# Side-chain swaps in a nanobody against a MarR-type protein

The binder covers a mostly helical surface, with adjoining loop and strand, on an HTH marR-type domain-containing protein from Levilactobacillus. Lysine and arginine side chains lie there beside a small hydrophobic patch.

Target sequence: MVKHEQLQELTRIYGLVTQCYNQPLAELSLNLPQCQLLTYVAGEELSVAQAAQKLGFSATRTSNLVVDLCKRGYLSQRVATKDRRRRYLTLTVLGQKKLDLIQKKLPATLDATLQQLQRAGE

Starting nanobody (VHH): QLQLVESGGGLVQAGGSMRLSCAASGSISDYVFGWHRQAPGKQRELVAAIYEEDGASDDSVKGRFTISRDNTKNTVYLQMNSLKVEDTAVYYCARPGEEGGLPEYWGQGTQVTVSS

Here is the predicted structure of the unmutated complex.
């Protein structure tokens, strides 16, 4: 069971993370879940179900997020070469550019946030 | 049915510039548009894509081609600079269907020929 003090600390950590992202993402017309999904897809081959697990979202919420990013041209779904029944998410050229722009806008506050996360015992 | 009509192609010397236009028969708002090209004997390849104000070009033409759009004219553009002989191809404008994904609507293409 999480203690009250642990809940307060988790809330503070979440606030620090959102402070790093809020302005940069708003300027890029993104929200945090969209940024997280783009980041995860850049790092590994993921199905929609695997993305939902990493995001901590329902399958439905994640599917809606994927549909939106596909319509905006940032993501695409591909059929796996060895198993044509499996689909995985890939970044498009627009998606990669968007991720690069995110990386350019974040560094100003990143060190402070990482310090706080380390002190909380990540 | 949505129709896409490319124009602006022709003959240009290497090092030159050219702007292609893709006129759409309907609104281009809220849709991804792409420019693709097909050189003789090769498969069609994406060279640039745009969604709203977010445009990007493929690494093969990075820094030389810029995609843009004008919503009031329902037109998507491809500005091509520092053209090379290997850029010679038929250039197509394309848009996915209403649910996104792979291109569904294609123009007829416009020939770009770069001479040395």
């Amino acid at each position: 069971m999480v203690k009250h003090e642990q809940l307060q600390e988790l809330t503070r950590i979440y606030g620090l993370v959102t402070q790093c992202y809020n302005q940069p993402l708003a300027e890029l017309s993104l929200n945090l879940p969209q940024c997280q999904l783009l980041t995860y897809v850049a790092g590994e081959e993921l199905s929609v179900a695997q993305a939902a697990q990493k995001l901590g979202f329902s399958a439905t919420r994640t599917s809606n997020l994927v549909v939106d990013l596909c319509k905006r041209g940032y993501l695409s779904q591909r059929v796996a070469t060895k198993d044509r029944r499996r689909r995985y998410l890939t970044l498009t050229v627009l998606g990669q550019k968007k991720l690069d722009l995110i990386q350019k806008k974040l560094p100003a506050t990143l060190d402070a946030t990482l310090q706080q996360l380390q002190r909380a015992g990540e | 049915q949505l129709q896409l009509v490319e124009s602006g192609g022709g003959l240009v010397q290497a090092g030159g510039s050219m702007r292609l236009s893709c006129a759409a028969s309907g609104s281009i708002s809220d849709y991804v548009f792409g420019w693709h090209r097909q050189a003789p004997g090769k498969q069609r390849e994406l060279v640039a894509a745009i969604y709203e104000e977010d445009g990007a070009s493929d690494d093969s033409v990075k820094g030389r081609f810029t995609i843009s759009r004008d919503n009031t004219k329902n037109t998507v553009y491809l500005q091509m600079n520092s053209l090379k002989v290997e850029d010679t191809a038929v250039y197509y404008c394309a848009r996915p269907g209403e649910e996104g994904g792979l291109p569904e609507y294609w123009g007829q293409g416009t020939q770009v020929t770069v001479s040395s």

Residues are numbered sequentially along each chain, without an antibody numbering scheme. All structures are modelled, and every binding outcome is a prediction computed from them, not a measurement.

At the start, binder Val32 in CDR1 and Tyr51 in CDR2 rest against target Arg72, while other CDR2 residues meet target Tyr74, Val93, Leu94, Lys97 and Lys98. Each trial alters the baseline, the best binder so far.

## Asp54→Glu/Glu98→Gln

Binder Asp54 forms a hydrogen bond with target Tyr74 and a salt bridge with Lys98, while Glu98 in CDR3 grazes target Lys71. After both swaps, the binder is predicted to hold the target far more loosely than the baseline does. No reliable bound arrangement emerges. The longer glutamate may misplace its charge, and glutamine removes a charge near a lysine, but these effects cannot be separated.

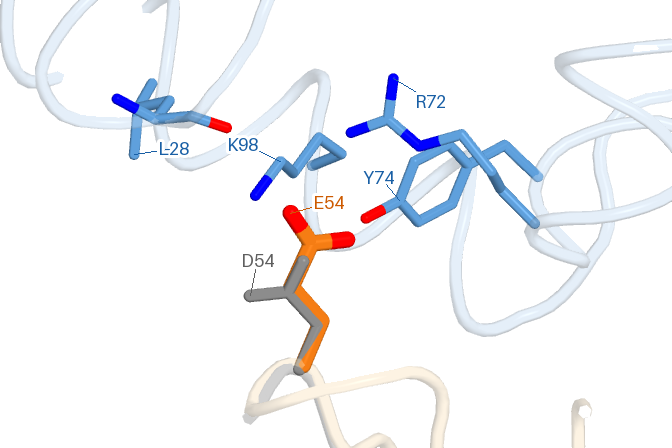
Asp54→Glu laid onto the earlier pose, with the old side chain gray, the new one orange, and target Arg72, Tyr74 and Lys98 blue. These views use one predicted model apiece and draw its polar contacts as dashes; the text goes by what most predictions agree on, which may be fewer bonds.

## Ile50→Tyr/Gly100→Glu

Ile50 in CDR2 lightly contacts target Leu94, and Gly100 in CDR3 skims target Lys71. The computed verdict is greatly reduced binding. The variant has no dependable placement, perhaps because one or both larger side chains crowd their surroundings.

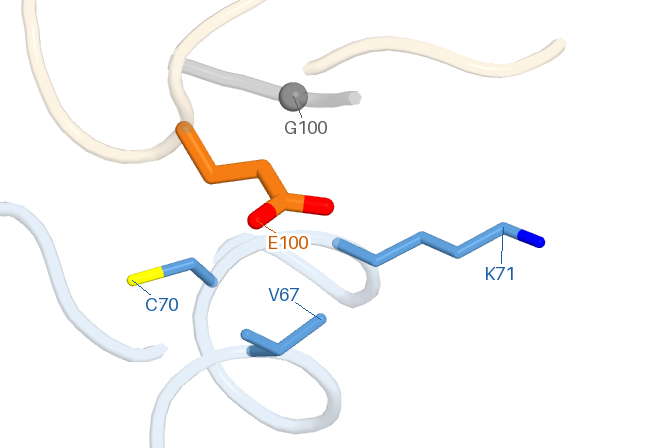
Gly100→Glu beside target Val67, Cys70 and Lys71.

## Asp30→Gly

Asp30 in CDR1 makes no lasting contact with the target. After the swap, the modelled interface is plausibly more stable, and Gly30 enters the baseline. Glycine makes no lasting contact either, so contacts do not explain the gain. Added backbone freedom may help the loop settle.

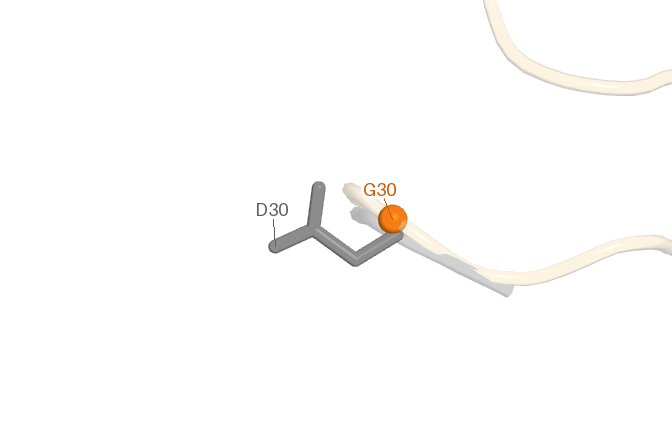
Asp30→Gly, with no target residue close enough to be drawn.

## Gly100→Thr

Binder Gly100 brushes target Cys70 and Lys71. Predicted affinity with threonine shows no real departure from the baseline, which is retained. Thr100 forms a main-chain hydrogen bond with the backbone of target Gln77, and binder Val32 gains contact with target Gly73. The new bond may only repay the cost of displacing water.

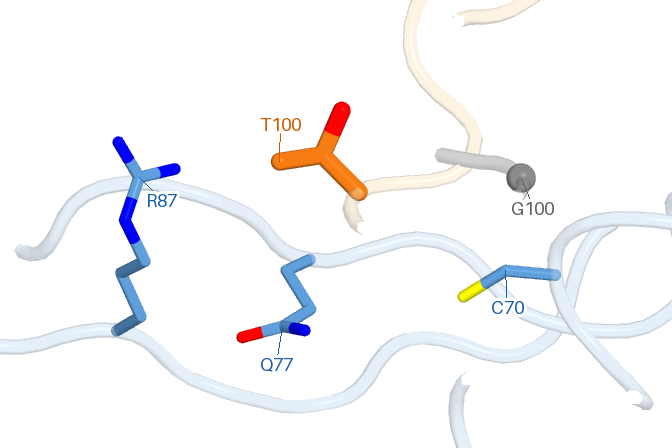
Gly100→Thr near target Cys70, Gln77 and Arg87, with the old binder laid onto the new pose.

## Val32→Ser

Binder Val32 lies against target Arg72. With serine, the binder is expected to hold the target about as firmly, so valine stays. Ser32 keeps that contact and hydrogen-bonds to the backbone of target Lys71 and Gly73, while binder Tyr31 and Tyr51 reach target Lys71 and Tyr74, respectively. Polar bonding appears to trade evenly with valine's nonpolar contact.

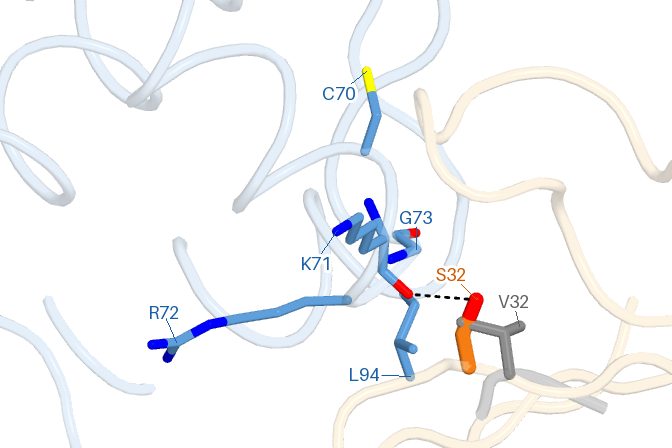
Val32→Ser beside target Lys71, Arg72 and Gly73.

## Asp54→Phe

Binder Asp54 links target Tyr74 and Lys98. After the swap to phenylalanine, the predicted grip is much looser than the baseline's. The model yields no credible complex. A bulky, uncharged ring can replace neither the salt bridge nor the hydrogen bond, which probably accounts for the loss.

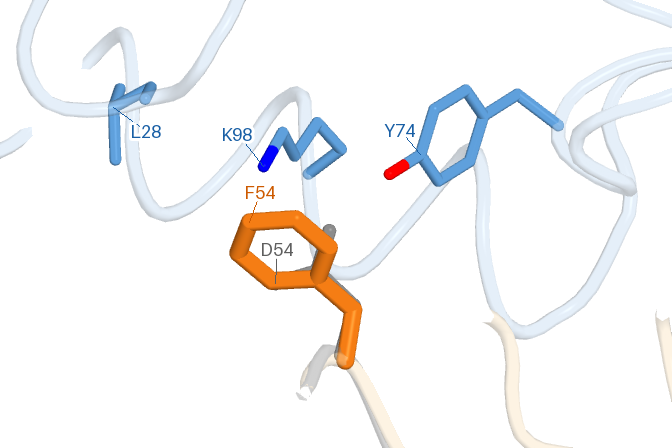
Asp54→Phe laid onto the earlier pose, near target Leu28, Tyr74 and Lys98.

## Tyr51→Glu/Asp54→Met

Binder Tyr51 leans on target Arg72, and binder Asp54 bonds with target Tyr74 and Lys98. The predicted verdict is sharply reduced binding, with no trustworthy bound position. An acid at position 51 apparently cannot stand in for the one at 54, although losing the aromatic ring may also contribute.

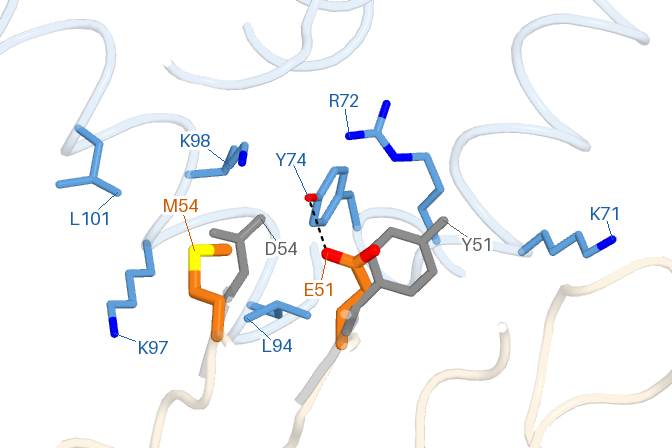
Tyr51→Glu/Asp54→Met with target Arg72, Tyr74, Leu94 and Lys98.

## Ile50→Pro/Gly101→Asp

Binder Ile50 just reaches target Leu94, and Gly101 in CDR3 grazes target Cys70. The computed interface after these swaps is plausibly far less stable. The binder cannot be placed with confidence. Proline removes a backbone hydrogen-bond donor and may distort CDR2, while aspartate may constrain CDR3, and either could be responsible.

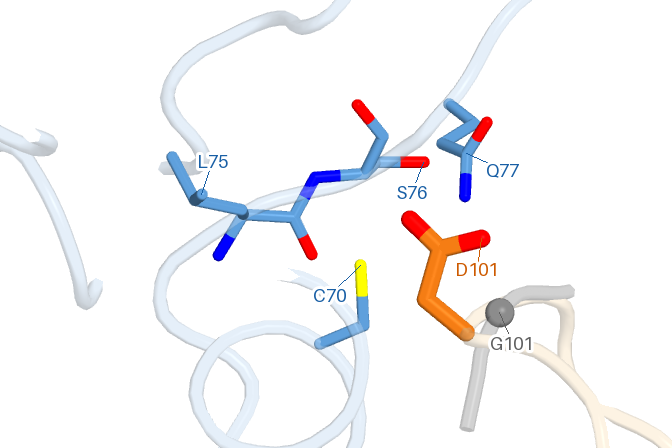
Gly101→Asp laid onto the earlier pose, beside target Cys70, Ser76 and Gln77.

## Gly55→Thr

Gly55 in CDR2 hydrogen-bonds through its backbone to target Lys97. Predicted affinity with threonine improves over the baseline, and Thr55 is carried forward. The backbone bond persists, though binder Ala56 loses contact with that lysine. In CDR1, Tyr31 meets target Lys71, and Val32 gains a backbone bond with target Lys71 and contact with Gly73.

Threonine may stiffen CDR2 and so adjust how the binder sits. Similar CDR1 contacts bring no gain with Val32→Ser, so they are at most a partial explanation.

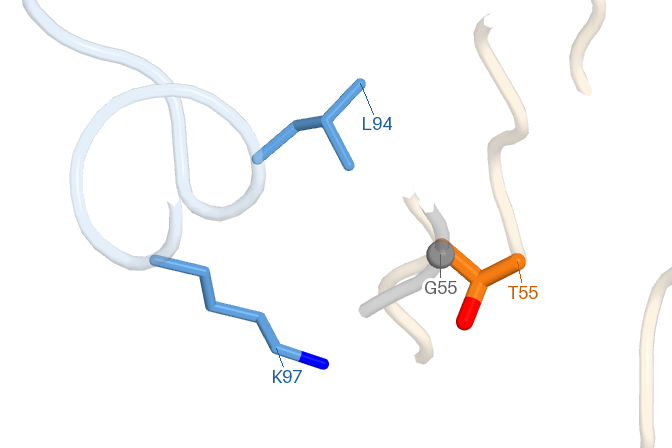
Gly55→Thr next to target Leu94 and Lys97.

## Gly100→His/Leu102→Tyr

In CDR3, Gly100 skims target Val67, Cys70 and Lys71, while binder Leu102 has no consistent partner. With both swaps, the binder is predicted to hold the target more firmly, and the pair joins the baseline. Tyr102 lies against target Gln77 and hydrogen-bonds to it, His100 only brushes target Val67 and Gln77, and binder Pro96 gains contact with target Lys71. Tyrosine's ring and hydroxyl suit a glutamine partner, making it a plausible contributor, but neither swap is tested alone.

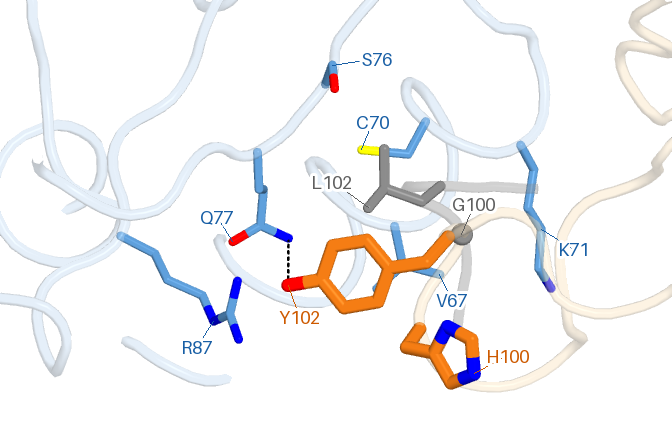
Gly100→His/Leu102→Tyr with target Val67, Cys70, Lys71 and Gln77.

## Gly101→Leu

Binder Gly101 sits in light contact with target Val67, Cys70 and Lys71. After the swap to leucine, the binder is expected to hold on far more loosely than the baseline does. No convincing bound arrangement appears. The loop may depend on glycine's small size or on its unusual range of backbone angles.

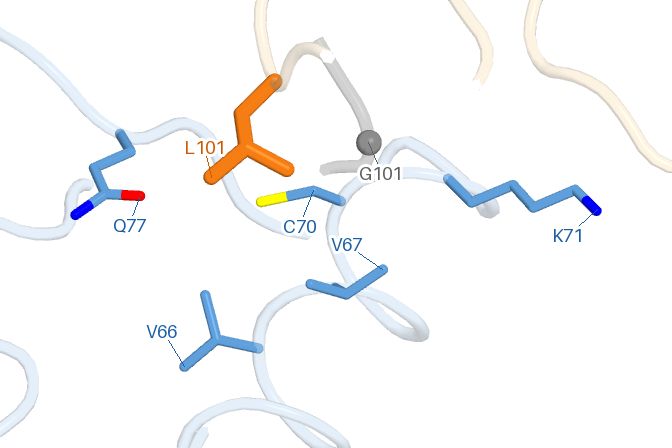
Gly101→Leu among target Val67, Cys70, Lys71 and Gln77.

## Gly101→Ile

Isoleucine replaces the same glycine beside target Val67, Cys70 and Lys71. The modelled verdict is much weaker binding. Ile101 settles against target Cys70, Ser76 and Gln77, and binder Ala56 regains target Lys97, but binder Tyr31 and Val32 lose their contacts with target Lys71, including the backbone bond. Making room for the branched side chain seems to pull CDR1 away.

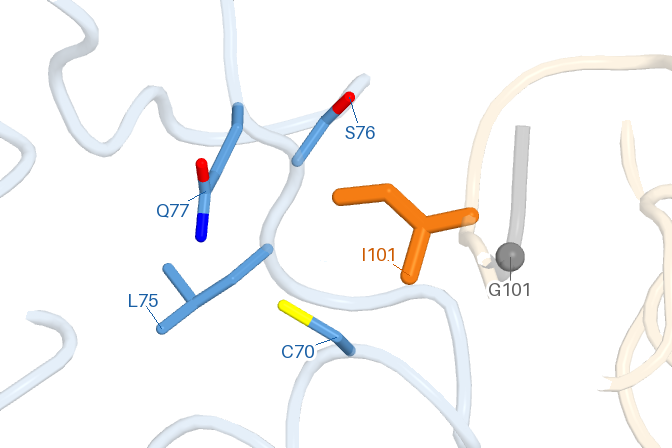
Gly101→Ile near target Cys70, Ser76 and Gln77, with the old binder laid onto the new pose.

## Gly101→Asp

This trial puts aspartate alone in place of binder Gly101, which borders target Val67, Cys70 and Lys71. The predicted interface is plausibly less stable, and glycine stays. Asp101 contacts target Cys70 and Ser76 and hydrogen-bonds to the Gln77 backbone. However, binder Val32 and Pro96 no longer press against target Lys71, nor binder Tyr102 against target Gln77. The new bond may offset some crowding, which would explain a smaller penalty than with leucine or isoleucine.

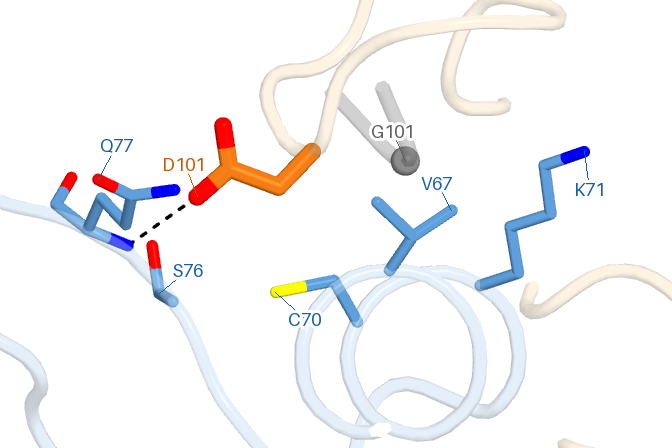
Gly101→Asp beside target Cys70, Lys71, Ser76 and Gln77.

## Tyr31→Leu/Glu98→Asp

Both binder residues engage target Lys71, Tyr31 by close contact and Glu98 by a salt bridge and a backbone hydrogen bond. Computed affinity stays about level with the baseline, and the swaps are not kept. Leu31 has no steady contact, Asp98 touches the lysine without either bond, and binder Val32 and Pro96 also let go of it. Meanwhile, the backbones of binder Glu99 and His100 bond to target Gln77, and binder Tyr102 meets target Ser76. These gains may balance the losses.

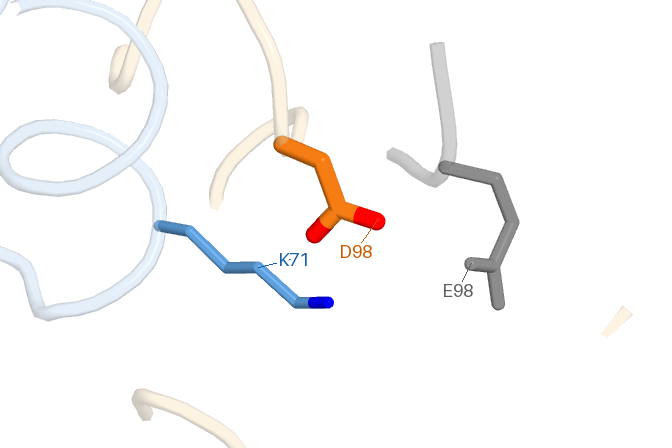
Glu98→Asp beside target Lys71, with the old binder laid onto the new pose.

## Asp54→Asn

In the baseline, binder Asp54 still bonds with target Tyr74 and Lys98. With asparagine, the binder is predicted to hold the target far less firmly. No reliable complex results. Asparagine is nearly the same size and can hydrogen-bond, so the missing negative charge is the likeliest cause.

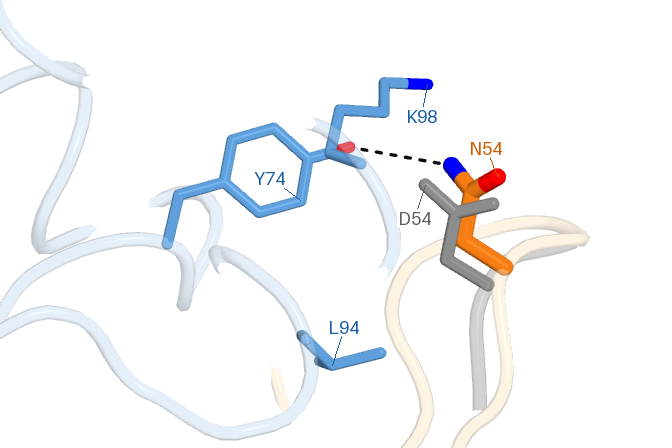
Asp54→Asn with target Tyr74, Leu94 and Lys98.

## Ala49→Phe/Glu99→Leu

Ala49 in CDR2 now only grazes target Leu94, as Glu99 in CDR3 does target Val67. After these swaps, the modelled hold is much looser than the baseline's. Phe49 rests on target Leu94, but the binder shifts. Its residues 99 to 101 gain hydrogen bonds along target Leu75, Ser76 and Gln77, while its Val32 loses packing with target Lys71 and Gly73, and its Tyr51 with target Tyr74. The large ring may lever the binder out of position, though the leucine could share responsibility.

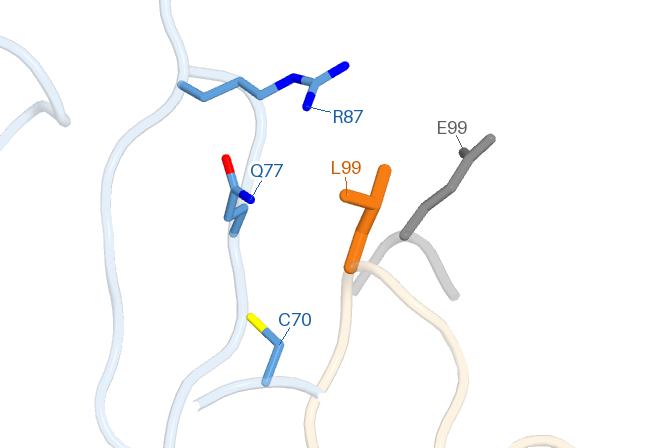
Glu99→Leu near target Cys70, Gln77 and Arg87, with the old binder laid onto the new pose.

## Asp30→Gly/Gly55→Thr/Gly100→His/Leu102→Tyr

The best design overall carries these four swaps. It is predicted to bind far better than the start, with moderate confidence in the modelled interface.

Final sequence: QLQLVESGGGLVQAGGSMRLSCAASGSISGYVFGWHRQAPGKQRELVAAIYEEDTASDDSVKGRFTISRDNTKNTVYLQMNSLKVEDTAVYYCARPGEEHGYPEYWGQGTQVTVSS

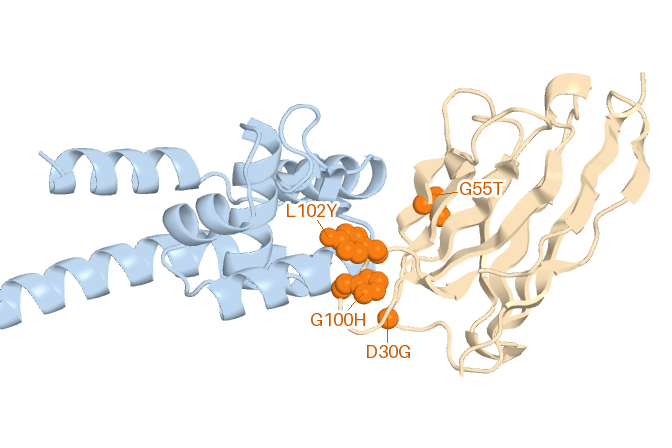
The final complex, with the target pale blue, the binder pale orange, and side chains that differ from the start as orange spheres.

## What this target wants from a binder

The predictions favor aspartate at binder position 54, paired with target Tyr74 and Lys98. Nearby, they favor threonine over glycine at 55, with aromatic Tyr51 against target Arg72 and Tyr74 and small Ala56 over target Val93 and Leu94. Binder Tyr31, Val32, Pro96 and acidic Glu98 surround target Lys71, but this group is more forgiving: serine at 32 fares about as well, as does Leu31 together with Asp98. Glycine is preferred to aspartate at 30, and His100 with Tyr102 is favored as a pair facing target Gln77.

The predictions argue against neutral residues at binder position 54 and against replacing Gly101. Bulky rings at 49 or 50 and proline at 50 are also suspect, though tested only alongside other swaps. Extra contacts alone are a poor guide, especially when they come at the cost of existing ones.